# Mutating an antibody Fv against a Streptomyces peptidoglycan binding-like domain

The target, a Streptomyces peptidoglycan binding-like domain-containing protein, has this sequence: MTELQERLLRIPDVYRDGSTSGSYDPTLTAAVARFQLWYGIRGDETGVYGNDTRLALESRTAPGAG

The starting antibody Fv has these VH and VL sequences: VH: EVQLVQSGAEVKKPGDSLKISCKGSGYTFTSAFIGWVRQKPGKGLEWMGIIQPHDSQTRYSPSSLGQVSISVDKSISTAYLQWSSLKASDTAMYYCARYGVKKKKGGGIDYLRYWGQGTLVTVSS VL: QSVLTQPPSVSAAPGQKVTISCSGSNSNIELDYVSWYQQLPETAPKLLIYEDSKRASGIPDRFSGSKSGTSATLGITGLQTGDEADYYCGTFDSSIKTGVFGTGTKVTVL

A model of the two together, with the target as the first chain:
């Protein structure tokens, strides 16, 4: 949960009012839906952090020295 | 049933301000994106921008950025399109539309499923 | 401004078939779902086709959509005078992260 929130905070303009609370609240649902629309993720339910959304997010926020 | 009802036609002069409205009903207003589409007289559809009502996050087309403002009032399920200073070139029909919502894997959210009736804005001297 | 190209007009006799092309690019049509809209004279647009080929609720099966590469096509069989309208393709362009529409096609029933 917090890994999702931490990664979304690194994406421009997707999770501006976001936090790392660990809760999948309506704000996080809205941010996930916004990420899906703006970055072309079509395989998951709107606002749901499924496999396609996770792979896309991880690819754009690869863990590392950066 | 989902409905989008827009405010009435407007006749304005260059330099006037204007705020037109789009009231949504028949669904949870914060569950879906709202887009605005312009159609100048005799021309095609032109995408202007999008707003997510939950947190008012917006994105604009290049031609709309800095020219109009998109906003919502969640308490009355209403989206707005607003100009601070109208130009004659703003004469057009303006539609609001609601995006689809994917309720299961394989659906999409990148099509305009429900459309308002349009608001004609005429700007002339 | 990103634009999808459509023929300005097509025409056919009642009962015939027309097709409308929509040419885009590898940043829009190739990557994202295509939708089609009908705009009858003096009315708001109406969704016909979404997700490339799925018909919206209440749309008869004589309307069909398809996509290949960077192009999409709307087909209308059994053409009727009530089909006289402007038709637009639409998609999301991932390079500029905005919606885009086609230039529009007027269908005339002869």

The site combines a helical surface, including target A30, R34, L37 and W38, with loop residues D13, R16 and I41 through T46. Numbering runs sequentially along each chain, not by an antibody convention. All structures and binding outcomes here are computed, and none comes from an experiment.

The starting Fv is the current lead at the outset, and has no reliably modelled position on the target.

## Step 1: VH I to V at position 50, VH D to N at position 110

These mutations shorten a CDR-H2 side chain and neutralize a CDR-H3 acid, neither with known contacts. The pair is predicted to be damaging. Docking stays uncertain, and the starting Fv remains the current lead.

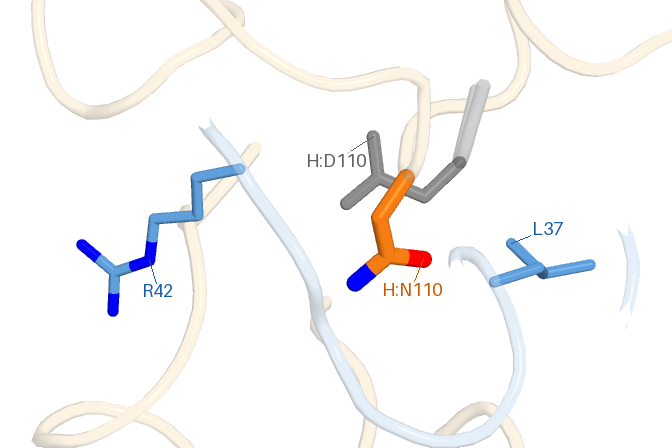
VH D to N at position 110 near target L37 and R42, with old side chains gray, new ones orange and target residues blue. The close-ups each come from a single predicted structure, whose polar contacts are dashed; the text follows the consensus of the predictions, so the two can differ.

## Step 2: VH F to L at position 33, VH V to S at position 101

CDR-H1 loses an aromatic ring and CDR-H3 gains a hydroxyl, at positions with no established partners. The prediction is that this is damaging. No dependable pose emerges to explain why, and both mutations are dropped.

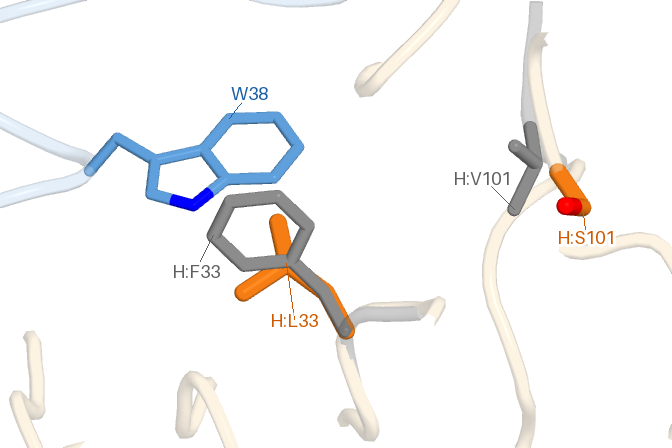
VH F to L at position 33 and V to S at position 101, old binder superposed, with target W38.

## Step 3: VH R to V at position 59, VH D to H at position 110, VL Y to E at position 33

All three mutations alter charge, again where the original contacts are unknown. Together they are predicted to be damaging. The variant has no settled placement either, and is set aside.

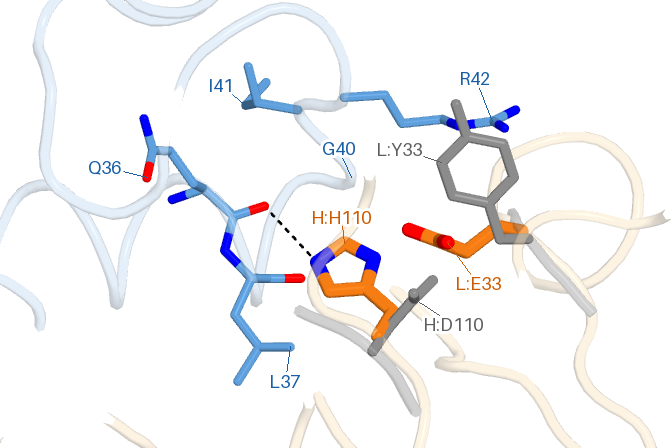
VH D to H at position 110 and VL Y to E at position 33, with target Q36, L37 and R42.

## Step 4: VH I to M at position 50, VL F to Y at position 92

Neither old residue has an assignable partner. Methionine adds flexibility to CDR-H2, and tyrosine a hydroxyl to CDR-L3. Conservative as it looks, the pair is predicted to be damaging and is discarded, with the binding mode unresolved.

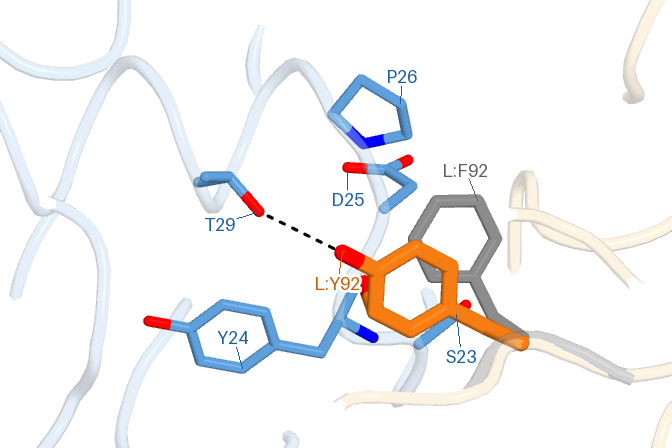
VL F to Y at position 92, old binder superposed, with target Y24, D25 and P26.

## Step 5: VH D to E at position 55, VL Y to H at position 33, VL F to L at position 92

An acid grows longer and two aromatic residues give way to smaller ones, all without known contacts. The predicted effect is damaging. The model again offers no trustworthy interface, and the current lead stands.

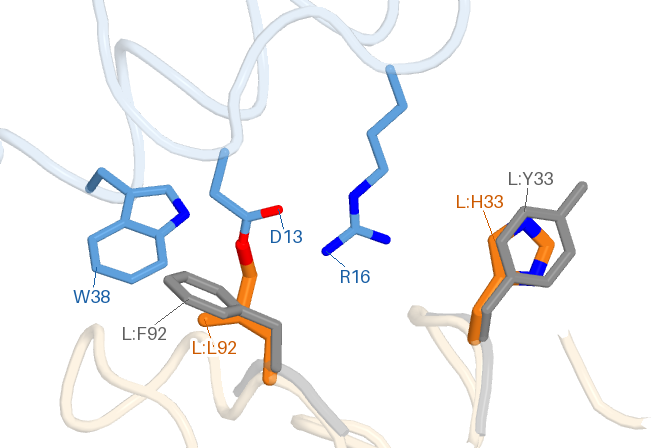
VL F to L at position 92 and Y to H at position 33, old binder superposed, with target D13, R16 and W38.

## Step 6: VH G to E at position 107, VL K to W at position 97

An acid replaces a flexible CDR-H3 glycine, and a large ring replaces a CDR-L3 lysine, neither yet placed against the target. This combination is predicted to be damaging and is not kept. Docking remains unclear, and the two effects cannot be separated.

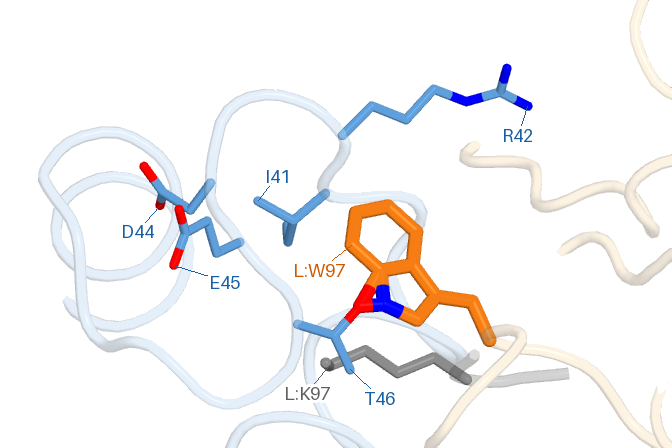
VL K to W at position 97, old binder superposed, with target R42, D44 and E45.

## Step 7: VH F to I at position 33, VH Q to Y at position 52, VH D to Q at position 110

CDR-H1 loses a ring, CDR-H2 gains one and CDR-H3 loses a charge, with no prior contacts to go on. The set is predicted to be damaging. It yields no convincing complex, so the starting Fv stays.

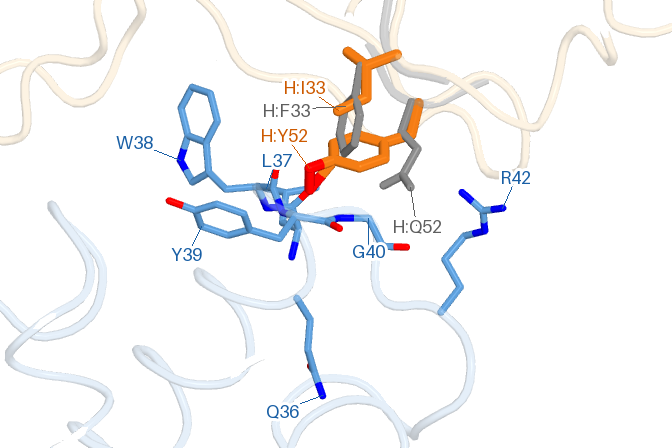
VH Q to Y at position 52 and F to I at position 33, old binder superposed, with target L37, W38 and R42.

## Step 8: VH H to Y at position 54, VH Q to M at position 57, VL S to G at position 94

Two polar CDR-H2 residues become more hydrophobic and a CDR-L3 serine loses its side chain. None has a defined partner beforehand. The trio is predicted to be advantageous and becomes the current lead, now with a well-defined pose.

VH Y54 rests on target P26, T27 and A30 and hydrogen-bonds to T27, including its backbone. VH M57 lies against target D13, R16, R34 and W38, while VL G94 only grazes W38. The CDR-H2 pair plausibly anchors the Fv on the helical surface, though this step isolates no single mutation.

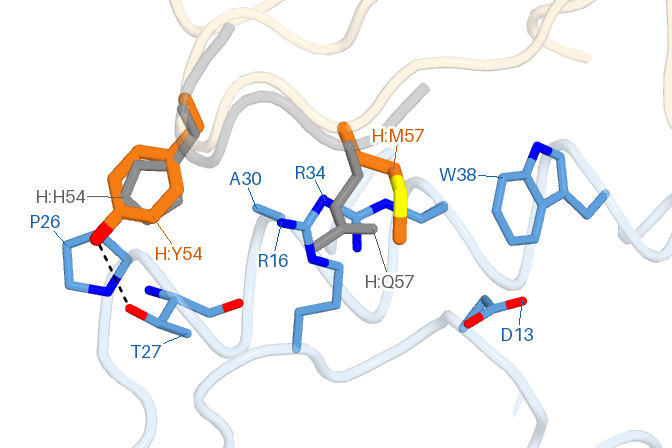
VH H to Y at position 54 and Q to M at position 57, with target P26, T27, A30, R34 and W38.

## Step 9: VH Y to R at position 54, VH K to Q at position 102

VH Y54 holds the patch around target T27. VH K102 runs along target G43, D44 and E45, hydrogen-bonding to the R42 backbone and, through its own backbone, to T46. Replacing both is predicted to be damaging, and the current lead is retained.

The pose becomes uncertain. Arginine may fit the small uncharged patch poorly, and glutamine removes a positive charge beside two target acids. Either could account for the result.

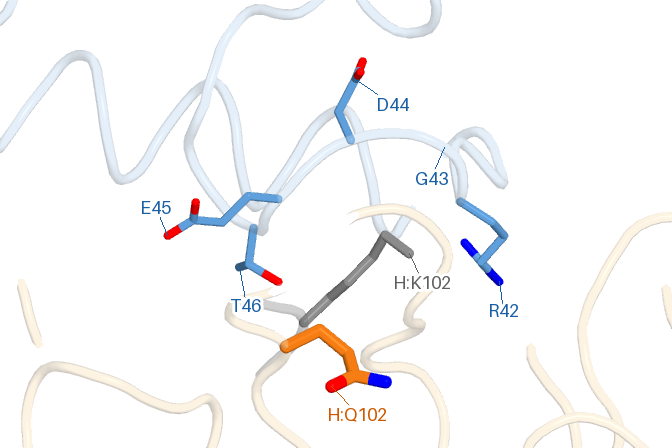
VH K to Q at position 102, with target R42 through T46.

## Step 10: VH M to Q at position 57

This restores the original residue where methionine contacts target D13, R16, R34 and W38. Alone, the reversion is predicted to be damaging, so methionine stays.

The defined pose is lost, showing that this position matters to the gain in step 8. The two side chains are similar in length, so the likely problem is a polar amide against the target's tryptophan ring and arginine carbon chains.

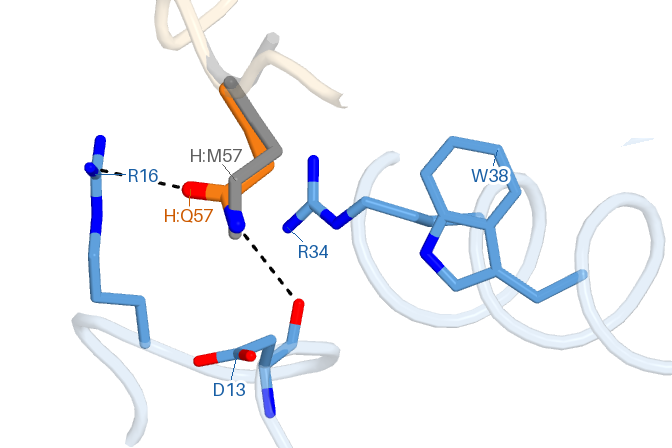
VH M to Q at position 57, with target D13, R16, R34 and W38.

## Step 11: VH M to E at position 57

The same methionine, lying by target R16, R34, D13 and W38, now becomes an acid. The prediction comes out damaging, and the mutation is rejected.

No reliable placement survives. Nearby arginines might suggest a salt bridge, but as with glutamine, losing nonpolar packing seems to matter more. Target D13 may also repel the carboxylate.

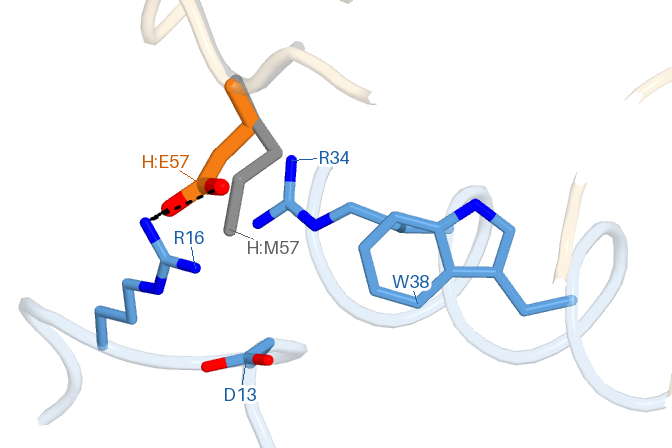
VH M to E at position 57, with target D13, R16, R34 and W38.

## Step 12: VH G to N at position 107, VH I to L at position 109

VH G107 shares a backbone hydrogen bond with target R42, and VH I109 sits against target L37 and T46. Mutating them together is predicted to be damaging, leaving the current lead unchanged.

The docking loses definition. CDR-H3 may need glycine's backbone freedom, isoleucine's branching or both.

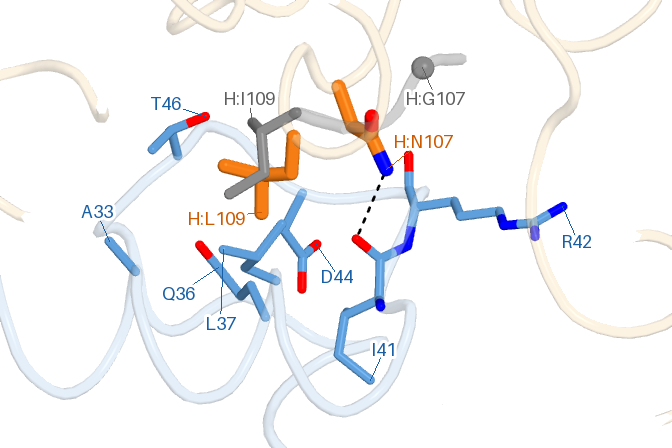
VH I to L at position 109 and G to N at position 107, with target L37, R42 and T46.

## Step 13: VH M to F at position 57, VL K to N at position 54

A ring replaces the methionine against target D13, R16, R34 and W38, while the CDR-L2 lysine has no persistent contact. The pair is predicted to be advantageous, and both are carried forward.

VH F57 keeps methionine's partners, and VL N54 also makes no lasting contact. VH V101 now meets target T46, and VH K104 lies on target E45 with a backbone hydrogen bond, while VH R59 leaves target W38. A flat ring should suit arginine and tryptophan neighbors, but the VL mutation may contribute too.

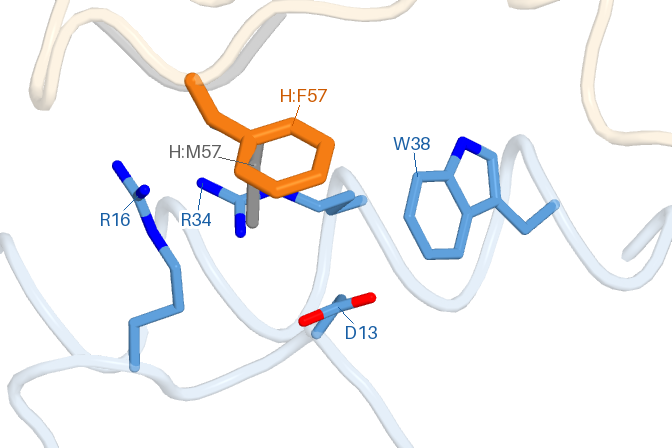
VH M to F at position 57, with target D13, R16, R34 and W38.

## Step 14: VL I to S at position 29, VL E to D at position 30

Neither CDR-L1 residue touches the target consistently. Shortening both is predicted to be advantageous, giving a new current lead.

The replacements make no stable contacts either, so any effect is probably indirect. Target R42 gains packing from VH K102 and loses a hydrogen bond from the VL L31 backbone, and the like-charged VL K67 is no longer close to it. Relief of that repulsion is one possible explanation.

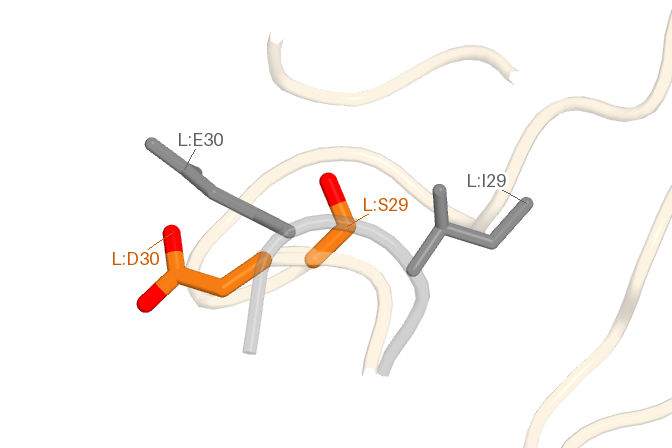
VL I to S at position 29 and E to D at position 30, old binder superposed, with no target residue near enough to draw.

## Step 15: VL K to W at position 97

The lysine in CDR-L3 leans on target W38. Tryptophan here is predicted to be advantageous and joins the current lead.

VL W97 spreads over target R34, L37 and W38, probably covering more nonpolar surface while removing a positive charge near R34. VH R59 gains a salt bridge to target D13, and VL S95 a backbone hydrogen bond to target W38. Meanwhile VH F57 leaves target D13, and VH I109 leaves target A33 and T46. The same mutation was part of the discarded pair in step 6, so its companion or the surrounding sequence appears to matter.

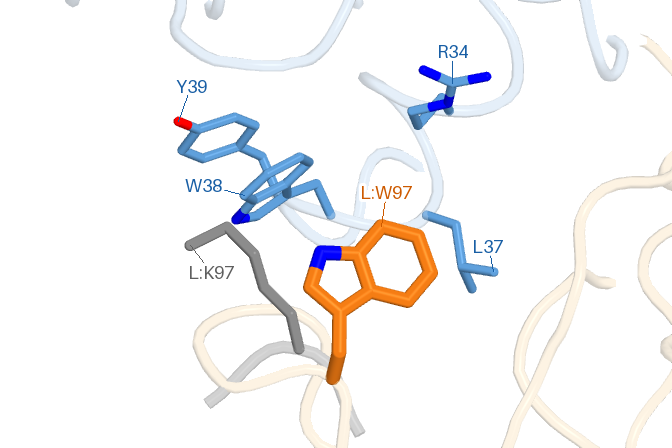
VL K to W at position 97, with target R34, L37, W38 and Y39.

## Step 16: VH F to W at position 33, VH F to L at position 57, VL S to K at position 95

VH F33 contacts target A33, R34 and L37, VH F57 covers target R34 and W38, and VL S95 bonds backbone to backbone with target W38. Changing all three is predicted to be severely damaging, and none is kept.

The complex is no longer reliably modelled. Tryptophan may crowd the helix, leucine may lack the reach of methionine or phenylalanine, and lysine may disturb CDR-L3. Their separate effects are unknown.

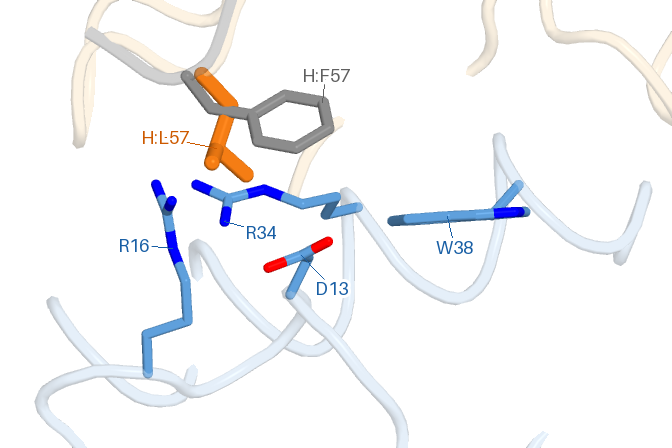
VH F to L at position 57, superposed on the earlier pose, with target D13, R16, R34 and W38.

## The resulting design

The best design comes from step 15 and is predicted to bind far better than the start. Its new residues are VH Y54 and F57, and VL S29, D30, N54, G94 and W97.

Its sequences are: VH: EVQLVQSGAEVKKPGDSLKISCKGSGYTFTSAFIGWVRQKPGKGLEWMGIIQPYDSFTRYSPSSLGQVSISVDKSISTAYLQWSSLKASDTAMYYCARYGVKKKKGGGIDYLRYWGQGTLVTVSS VL: QSVLTQPPSVSAAPGQKVTISCSGSNSNSDLDYVSWYQQLPETAPKLLIYEDSNRASGIPDRFSGSKSGTSATLGITGLQTGDEADYYCGTFDGSIWTGVFGTGTKVTVL

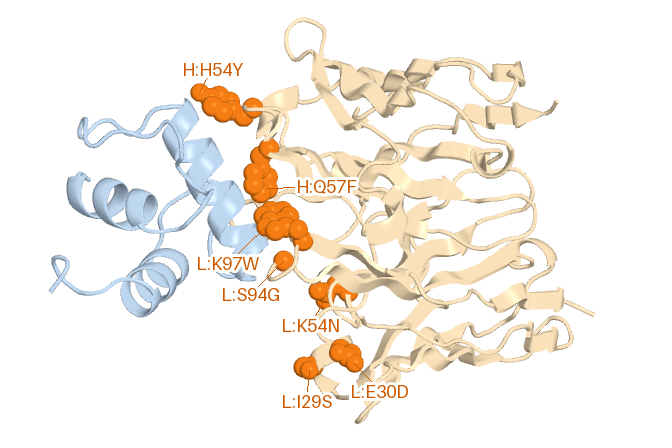
The whole final complex, with the target pale blue, the binder pale orange and side chains differing from the start as orange spheres.

## What this target wants from a binder

The predictions favor broad nonpolar side chains over target R34, L37 and W38, supplied by VH F33, F57 and I109 and VL F92 and W97. The evidence is clearest at VH 57 and VL 97, where single mutations are tested. Further along the helix, VH Y54 offers a ring and hydrogen bonding to the patch around target T27.

Complementary polar groups surround this core in the model. VH Q52 and D55 engage target R34, and VH R59 pairs with target D13. Target R42 forms salt bridges with VH D110 and VL E51 and rests against VL Y33. VH K102 and K104 follow the acidic target loop around E45, partly through backbone hydrogen bonds.

The predictions argue against glutamine or glutamate at VH 57, despite its charged neighbors. More tentatively, they favor keeping extra positive charge away from target R42 and preserving VH F33, Y54, K102, G107, I109 and D110, whose replacements fare poorly but are only tested in combination.